# Tuning a helical minibinder against an ArsR family regulator

The target is an ArsR family transcriptional regulator from Burkholderiales. Its site is a largely helical surface, where nonpolar side chains lie among charged and polar ones. The binder is a 69-residue, three-helix protein.

Target sequence: MNEVDIVKALSALAQPVRLEMFRALTGAGRAGMTPGTMAQTLRVSPTALSFHLKELANSGLVTQERASRNIIYRSAPEEMNSILTFLSKHCCREIEEGAHADEDQAGMQ

Starting binder: SEEEEDEKLIRALRKPVEKILRRRAEAAESGEEFDAAMFEEALSEEDQAALVRIVRILRRYNRAFRRRQ

All structures and binding outcomes here came from a model's predictions, not from experiments. Each candidate was compared with the parent sequence, the best design up to that point. Changes always refer to binder residues.

## Candidate 1: R24K

R24, in helix 1, formed a salt bridge with target D5 and touched target V7. R24K left predicted binding about the same. Lysine kept both interactions, suggesting that either long, positive side chain could serve here. The starting design remained the parent.

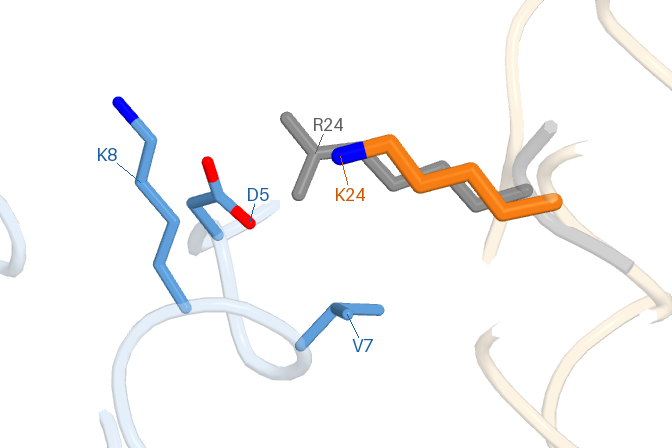
R24K near target D5, V7 and K8, with the old side chain gray, the new one orange and target residues blue. These views use one predicted model apiece and draw its polar contacts as dashes; the text goes by what most predictions agree on, which may be fewer bonds.

## Candidate 2: E2D+Q69P

E2, in helix 1, made a salt bridge with target R23, while the terminal Q69 hydrogen-bonded to target R30. The calculation was indifferent to E2D+Q69P, which was not retained. Aspartate still touched R23 without the bridge, and proline had no lasting contact. Binder N62 and R68 also lost hydrogen bonds, so these polar links appeared dispensable in this setting.

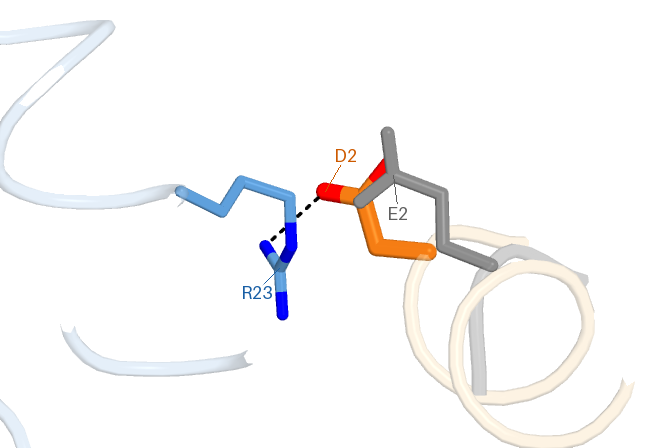
E2D beside target R23.

## Candidate 3: F39Y+L58A

F39, in helix 2, lay against target I6, F86 and L87; L58, in helix 3, met target L13, M80 and L84. F39Y+L58A was strongly disfavored by the calculation, and no reliable binding arrangement emerged. Adding a hydroxyl to one nonpolar patch and removing bulk from another could each have been costly, but their effects could not be separated.

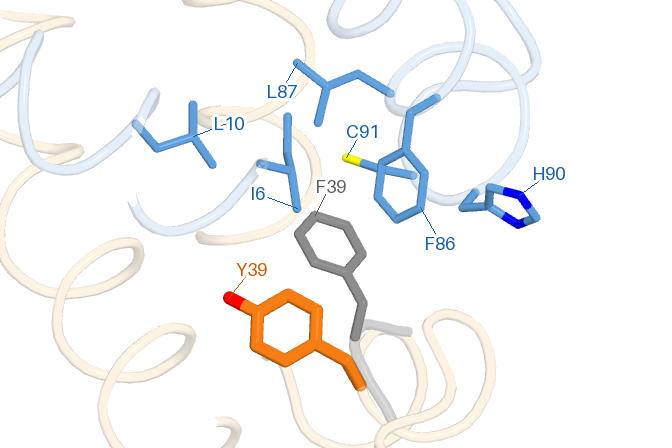
F39Y, overlaid on the parent's pose, with target I6, F86 and L87.

## Candidate 4: R59V

R59, in helix 3, touched target L84 and I95, hydrogen-bonded to S88 and formed a salt bridge with E103. R59V was predicted to weaken binding. Valine made no persistent contact, and the binder moved, separating its R24 from target D5 and V7. A short, branched side chain may have suited this helical position poorly.

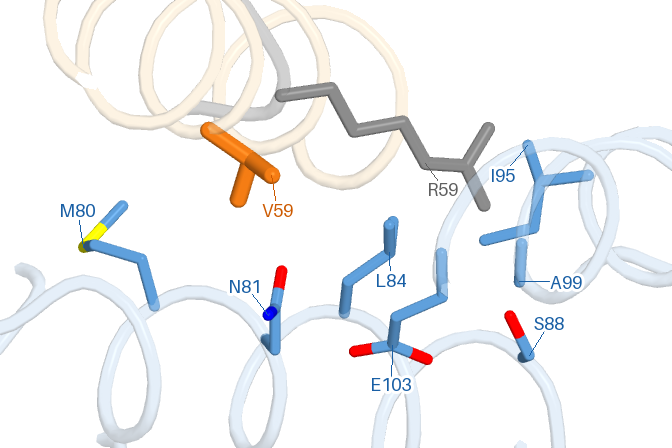
R59V near target L84, S88, I95 and E103.

## Candidate 5: Q69E

The parent's final residue, Q69, hydrogen-bonded to target R30. Q69E made no appreciable difference to predicted binding and was set aside. Glutamate found no stable partner despite its complementary charge, perhaps because chain ends tend to be mobile.

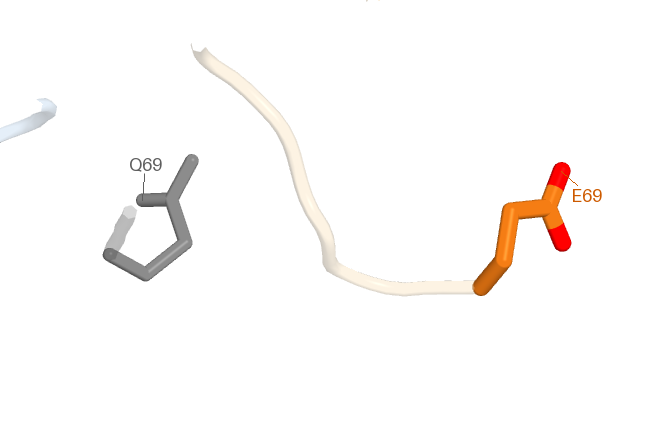
Q69E, with the old binder overlaid on the new pose and no target residue near enough to draw.

## Candidate 6: E2A+V55I

E2 paired with target R23, and V55, in helix 3, rested against target L84, L87 and I95. E2A+V55I was neutral in the calculation, leaving the parent in place. Alanine hydrogen-bonded to R23 through its backbone, while isoleucine kept L84 and L87 and traded I95 for C92. These looked like exchanges of comparable contacts.

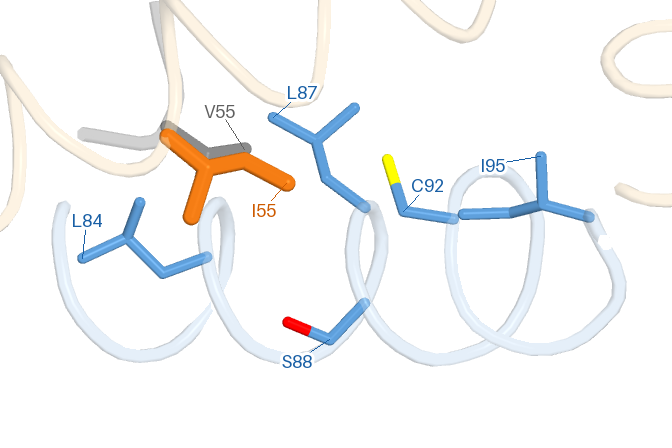
V55I among target L84, L87, C92 and I95.

## Candidate 7: R59N

R59 linked helix 3 to target L84, S88, I95 and E103. With R59N, predicted binding stayed roughly level, and the change was not kept. Asparagine touched only L84, so arginine's salt bridge was apparently not essential. Valine's penalty more likely reflected its shape or loss of the L84 contact than loss of charge.

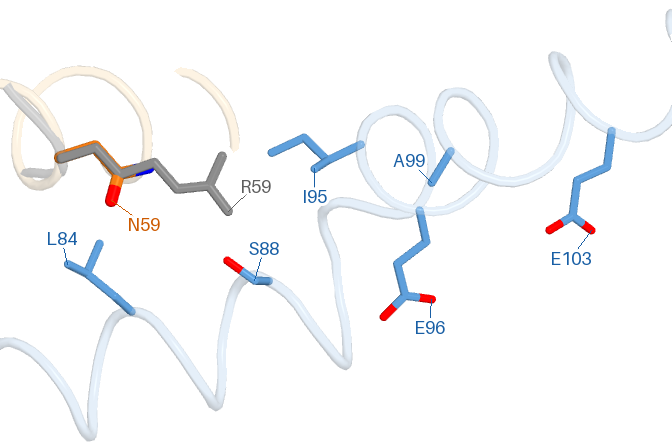
R59N near target L84, S88 and E103.

## Candidate 8: D35Y

D35, in the loop before helix 2, had no regular contact with the target. D35Y was predicted to weaken binding greatly. Tyrosine made no stable contact either, yet the binder was repositioned. The contacts did not explain this, though aspartate often caps the start of a helix and may have supported the binder's own shape.

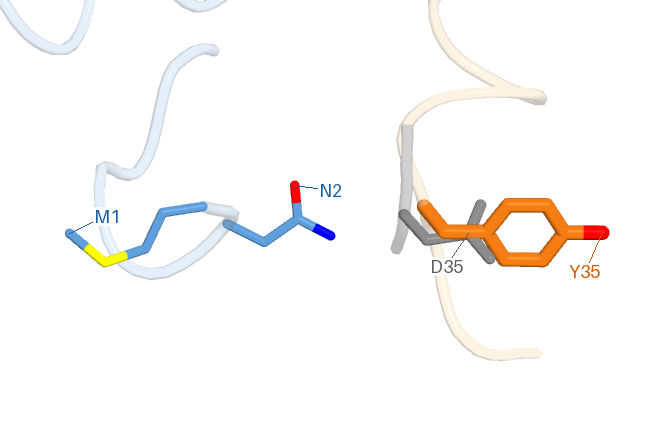
D35Y near target M1 and N2.

## Candidate 9: L58Y

L58 sat among target L13, M80 and L84. The calculation disfavored L58Y. Tyrosine kept those neighbors and added I83, but binder R24 lost its hold on target D5 and V7. The larger, more polar ring may have fitted the nonpolar patch only at the expense of distant contacts.

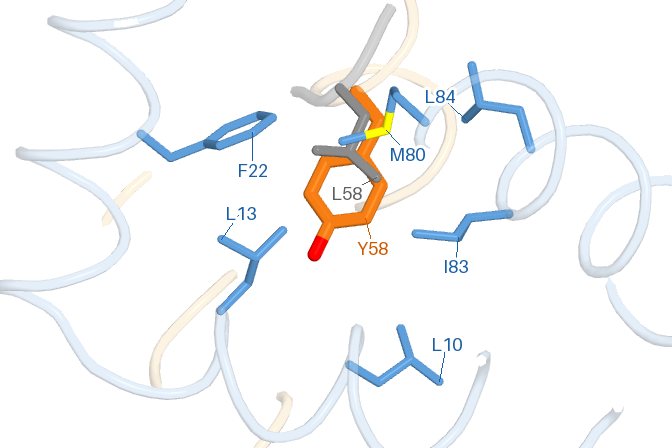
L58Y among target L13, M80, I83 and L84.

## Candidate 10: I20W+Y61L

I20, in helix 1, touched target V7. Y61, in helix 3, lay along target F22, R23 and T26 and hydrogen-bonded to R23. I20W+Y61L was predicted to weaken binding. Tryptophan met F86 and H90 instead of V7, while leucine lost T26 and the hydrogen bond. The binder settled differently, shedding several helix 1 contacts; added bulk at 20 or the missing phenol at 61 could have been responsible.

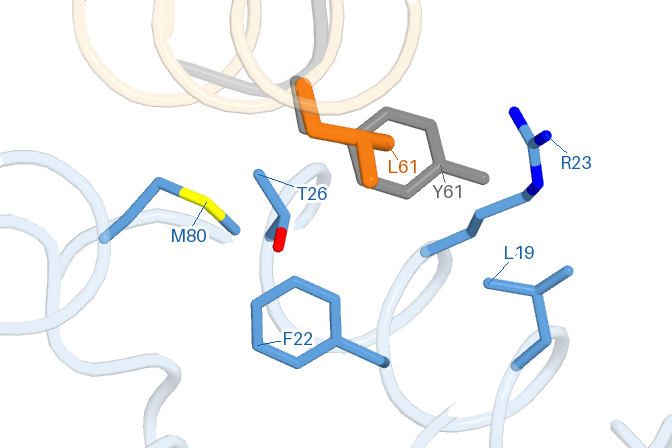
Y61L near target F22, R23 and T26.

## Candidate 11: I20L+V55K

I20 contacted target V7, and V55 contacted target L84, L87 and I95. The calculation strongly favored I20L+V55K, which became the parent sequence.

Leucine stayed against V7. Lysine lay along target L87, S88 and C92, hydrogen-bonded to S88 and the C92 backbone, and formed a salt bridge with E96. Its hydrocarbon stem could plausibly cover nonpolar surface while its charged tip reached polar partners. Leucine also suits helices better than isoleucine, however, and neither change was tested alone.

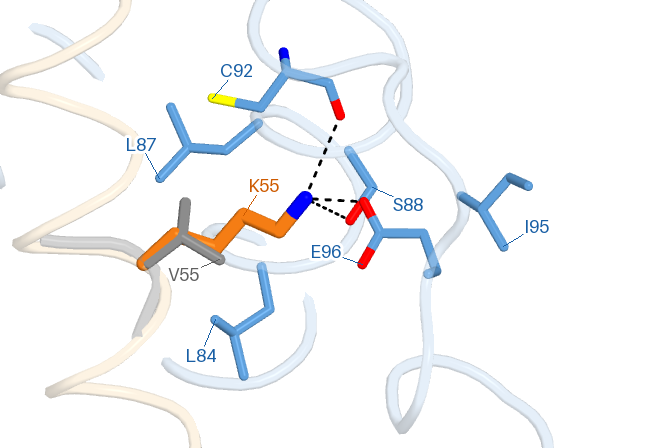
V55K with target L87, S88, C92 and E96.

## Candidate 12: L20M+K55F

In the new parent, L20 touched target V7, and K55 engaged target L87, S88, C92 and E96. L20M+K55F was disfavored by the calculation. Methionine reached V7 and L10, and phenylalanine met L84, L87, I95 and E96 without lysine's polar bonds. Losing those bonds was one possible cause, and methionine's flexibility another.

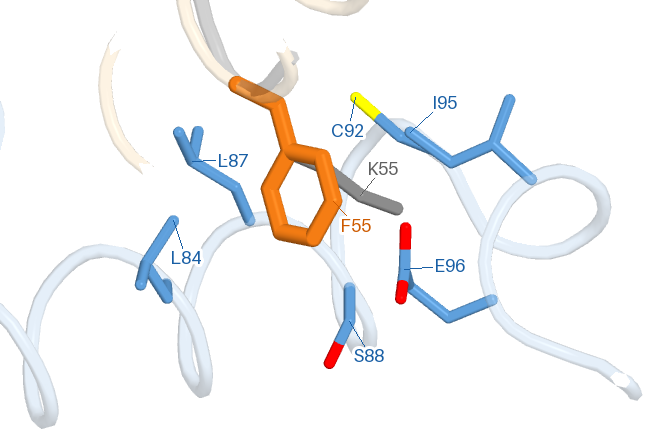
K55F near target L84, L87, I95 and E96.

## Candidate 13: F65Y

F65, late in helix 3, rested on target T26, G29, R30 and P77. F65Y was predicted to strengthen binding and was carried forward with L20 and K55. Tyrosine kept the same neighbors, while binder R68 gained target A28 and binder K55 lost target S88. No new hydrogen bond accounted for the gain, though a hydroxyl may have suited this partly polar edge.

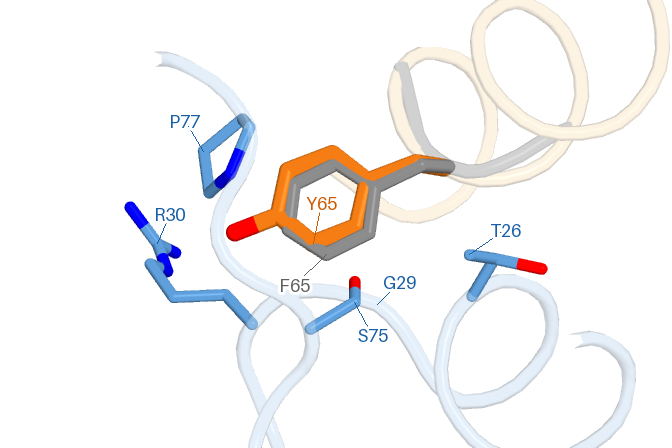
F65Y against target T26, G29, R30 and P77.

## Candidate 14: E2D

E2 still formed its salt bridge with target R23. Made alone in the updated parent, E2D was predicted to weaken binding. The shorter aspartate only grazed R23, suggesting that reach mattered. Yet candidates 2 and 6 had lost this bridge without penalty, so its value seemed to depend on the rest of the sequence.

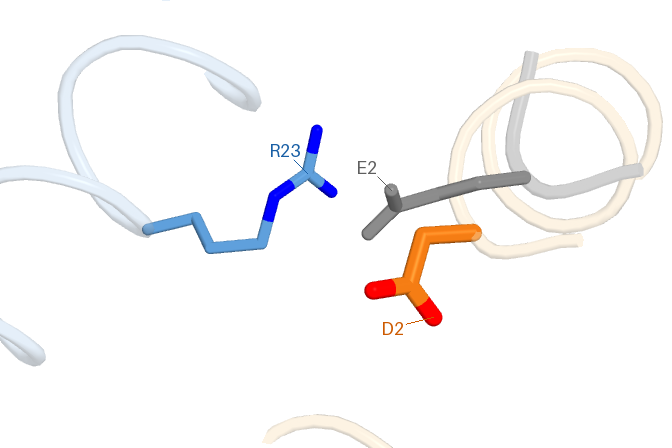
E2D and target R23.

## Candidate 15: Q48K

Q48, in helix 3, touched target C91. The calculation neither favored nor disfavored Q48K, and glutamine was kept. Lysine maintained the contact, and binder K55 regained its hydrogen bond to target S88. The side chain's stem probably mattered more than its tip at this position.

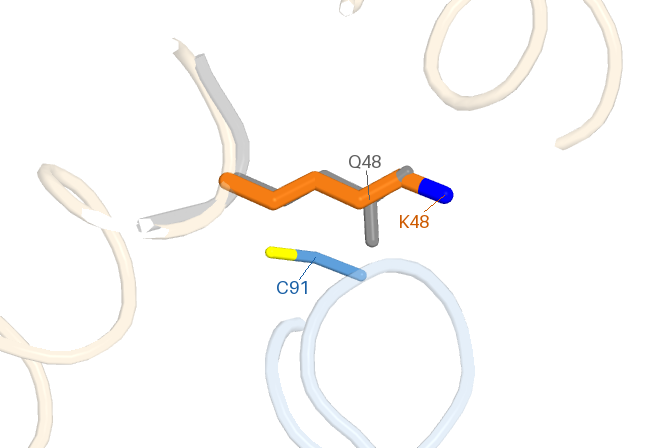
Q48K beside target C91.

## Candidate 16: S30R+Y61M

S30, in helix 1, had no consistent target partner, whereas Y61 touched target L19, F22, R23 and T26 and hydrogen-bonded to R23. S30R+Y61M was heavily disfavored by the calculation. Arginine found no partner, and methionine kept the neighbors but not the hydrogen bond. The binder shifted, and its E2 parted from target R23. As in candidate 10, removing tyrosine was a plausible cause, but a second change obscured its role.

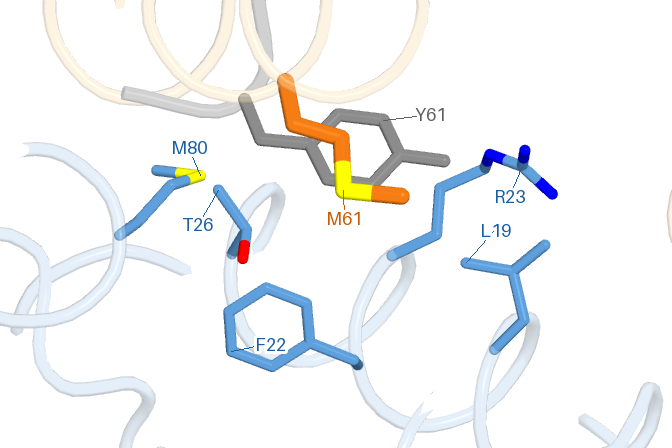
Y61M among target L19, F22, R23 and T26.

## Candidate 17: I10L

I10, in helix 1, fitted against target A14, Q15, P16 and L19. I10L was predicted to weaken binding. Leucine touched the same residues, so the contacts alone offered no explanation. Isoleucine's branching close to the backbone may have matched this surface more closely.

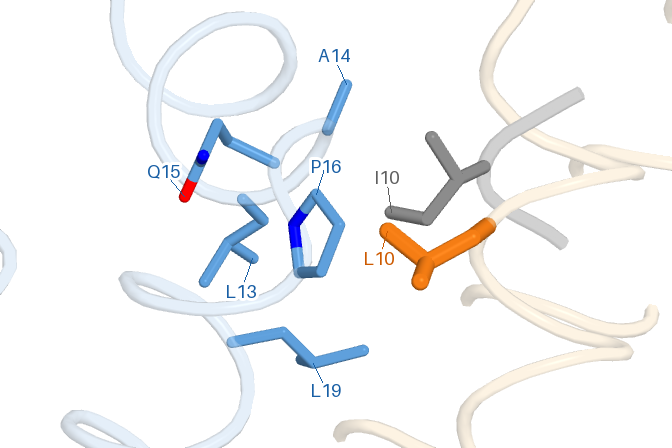
I10L against target A14, Q15, P16 and L19.

## The resulting design

The best design was candidate 13, carrying I20L+V55K+F65Y. It was predicted to bind far better than the starting sequence, and its interface was modelled with confidence.

Final binder: SEEEEDEKLIRALRKPVEKLLRRRAEAAESGEEFDAAMFEEALSEEDQAALVRIKRILRRYNRAYRRRQ

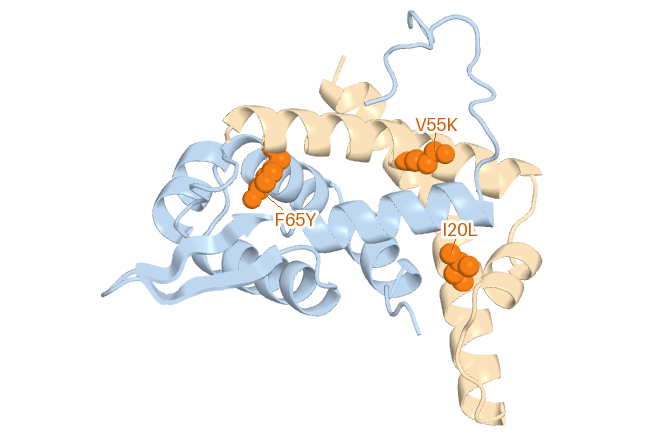
The final complex, with the target pale blue, the binder pale orange and side chains that differ from the start as orange spheres.

## What the predictions favor for this target

The predictions favored a nonpolar center built from closely fitting side chains. Binder I10 covered target A14 through P16 and L19, binder L20 and L21 met target V7, binder F39 met target I6 and F86, and binder L58 lay among target L13, F22, M80 and L84. Isoleucine was preferred to leucine at 10, and leucine to tyrosine at 58.

Toward the edges, the favored side chains combined a nonpolar body with a polar tip: tyrosine at 65 and, on evidence from paired changes only, tyrosine at 61 and lysine at 55. In the final model K55 retained only its contact with target L87, so its earlier polar bonds were not a secure explanation for the gain. Glutamate at 2 and a positive residue at 24 complemented target R23 and D5, while positions 48 and 69 tolerated the alternatives tried.

The calculations argued against valine at 59, aspartate at 2 in the final background, and tyrosine in place of D35, even though that loop residue made no lasting target contact. They also disfavored F39Y+L58A, L20M+K55F and both pairs that removed Y61. Touching more of the target was no guarantee of stronger predicted binding, and several disfavored changes disturbed contacts far from where they were made.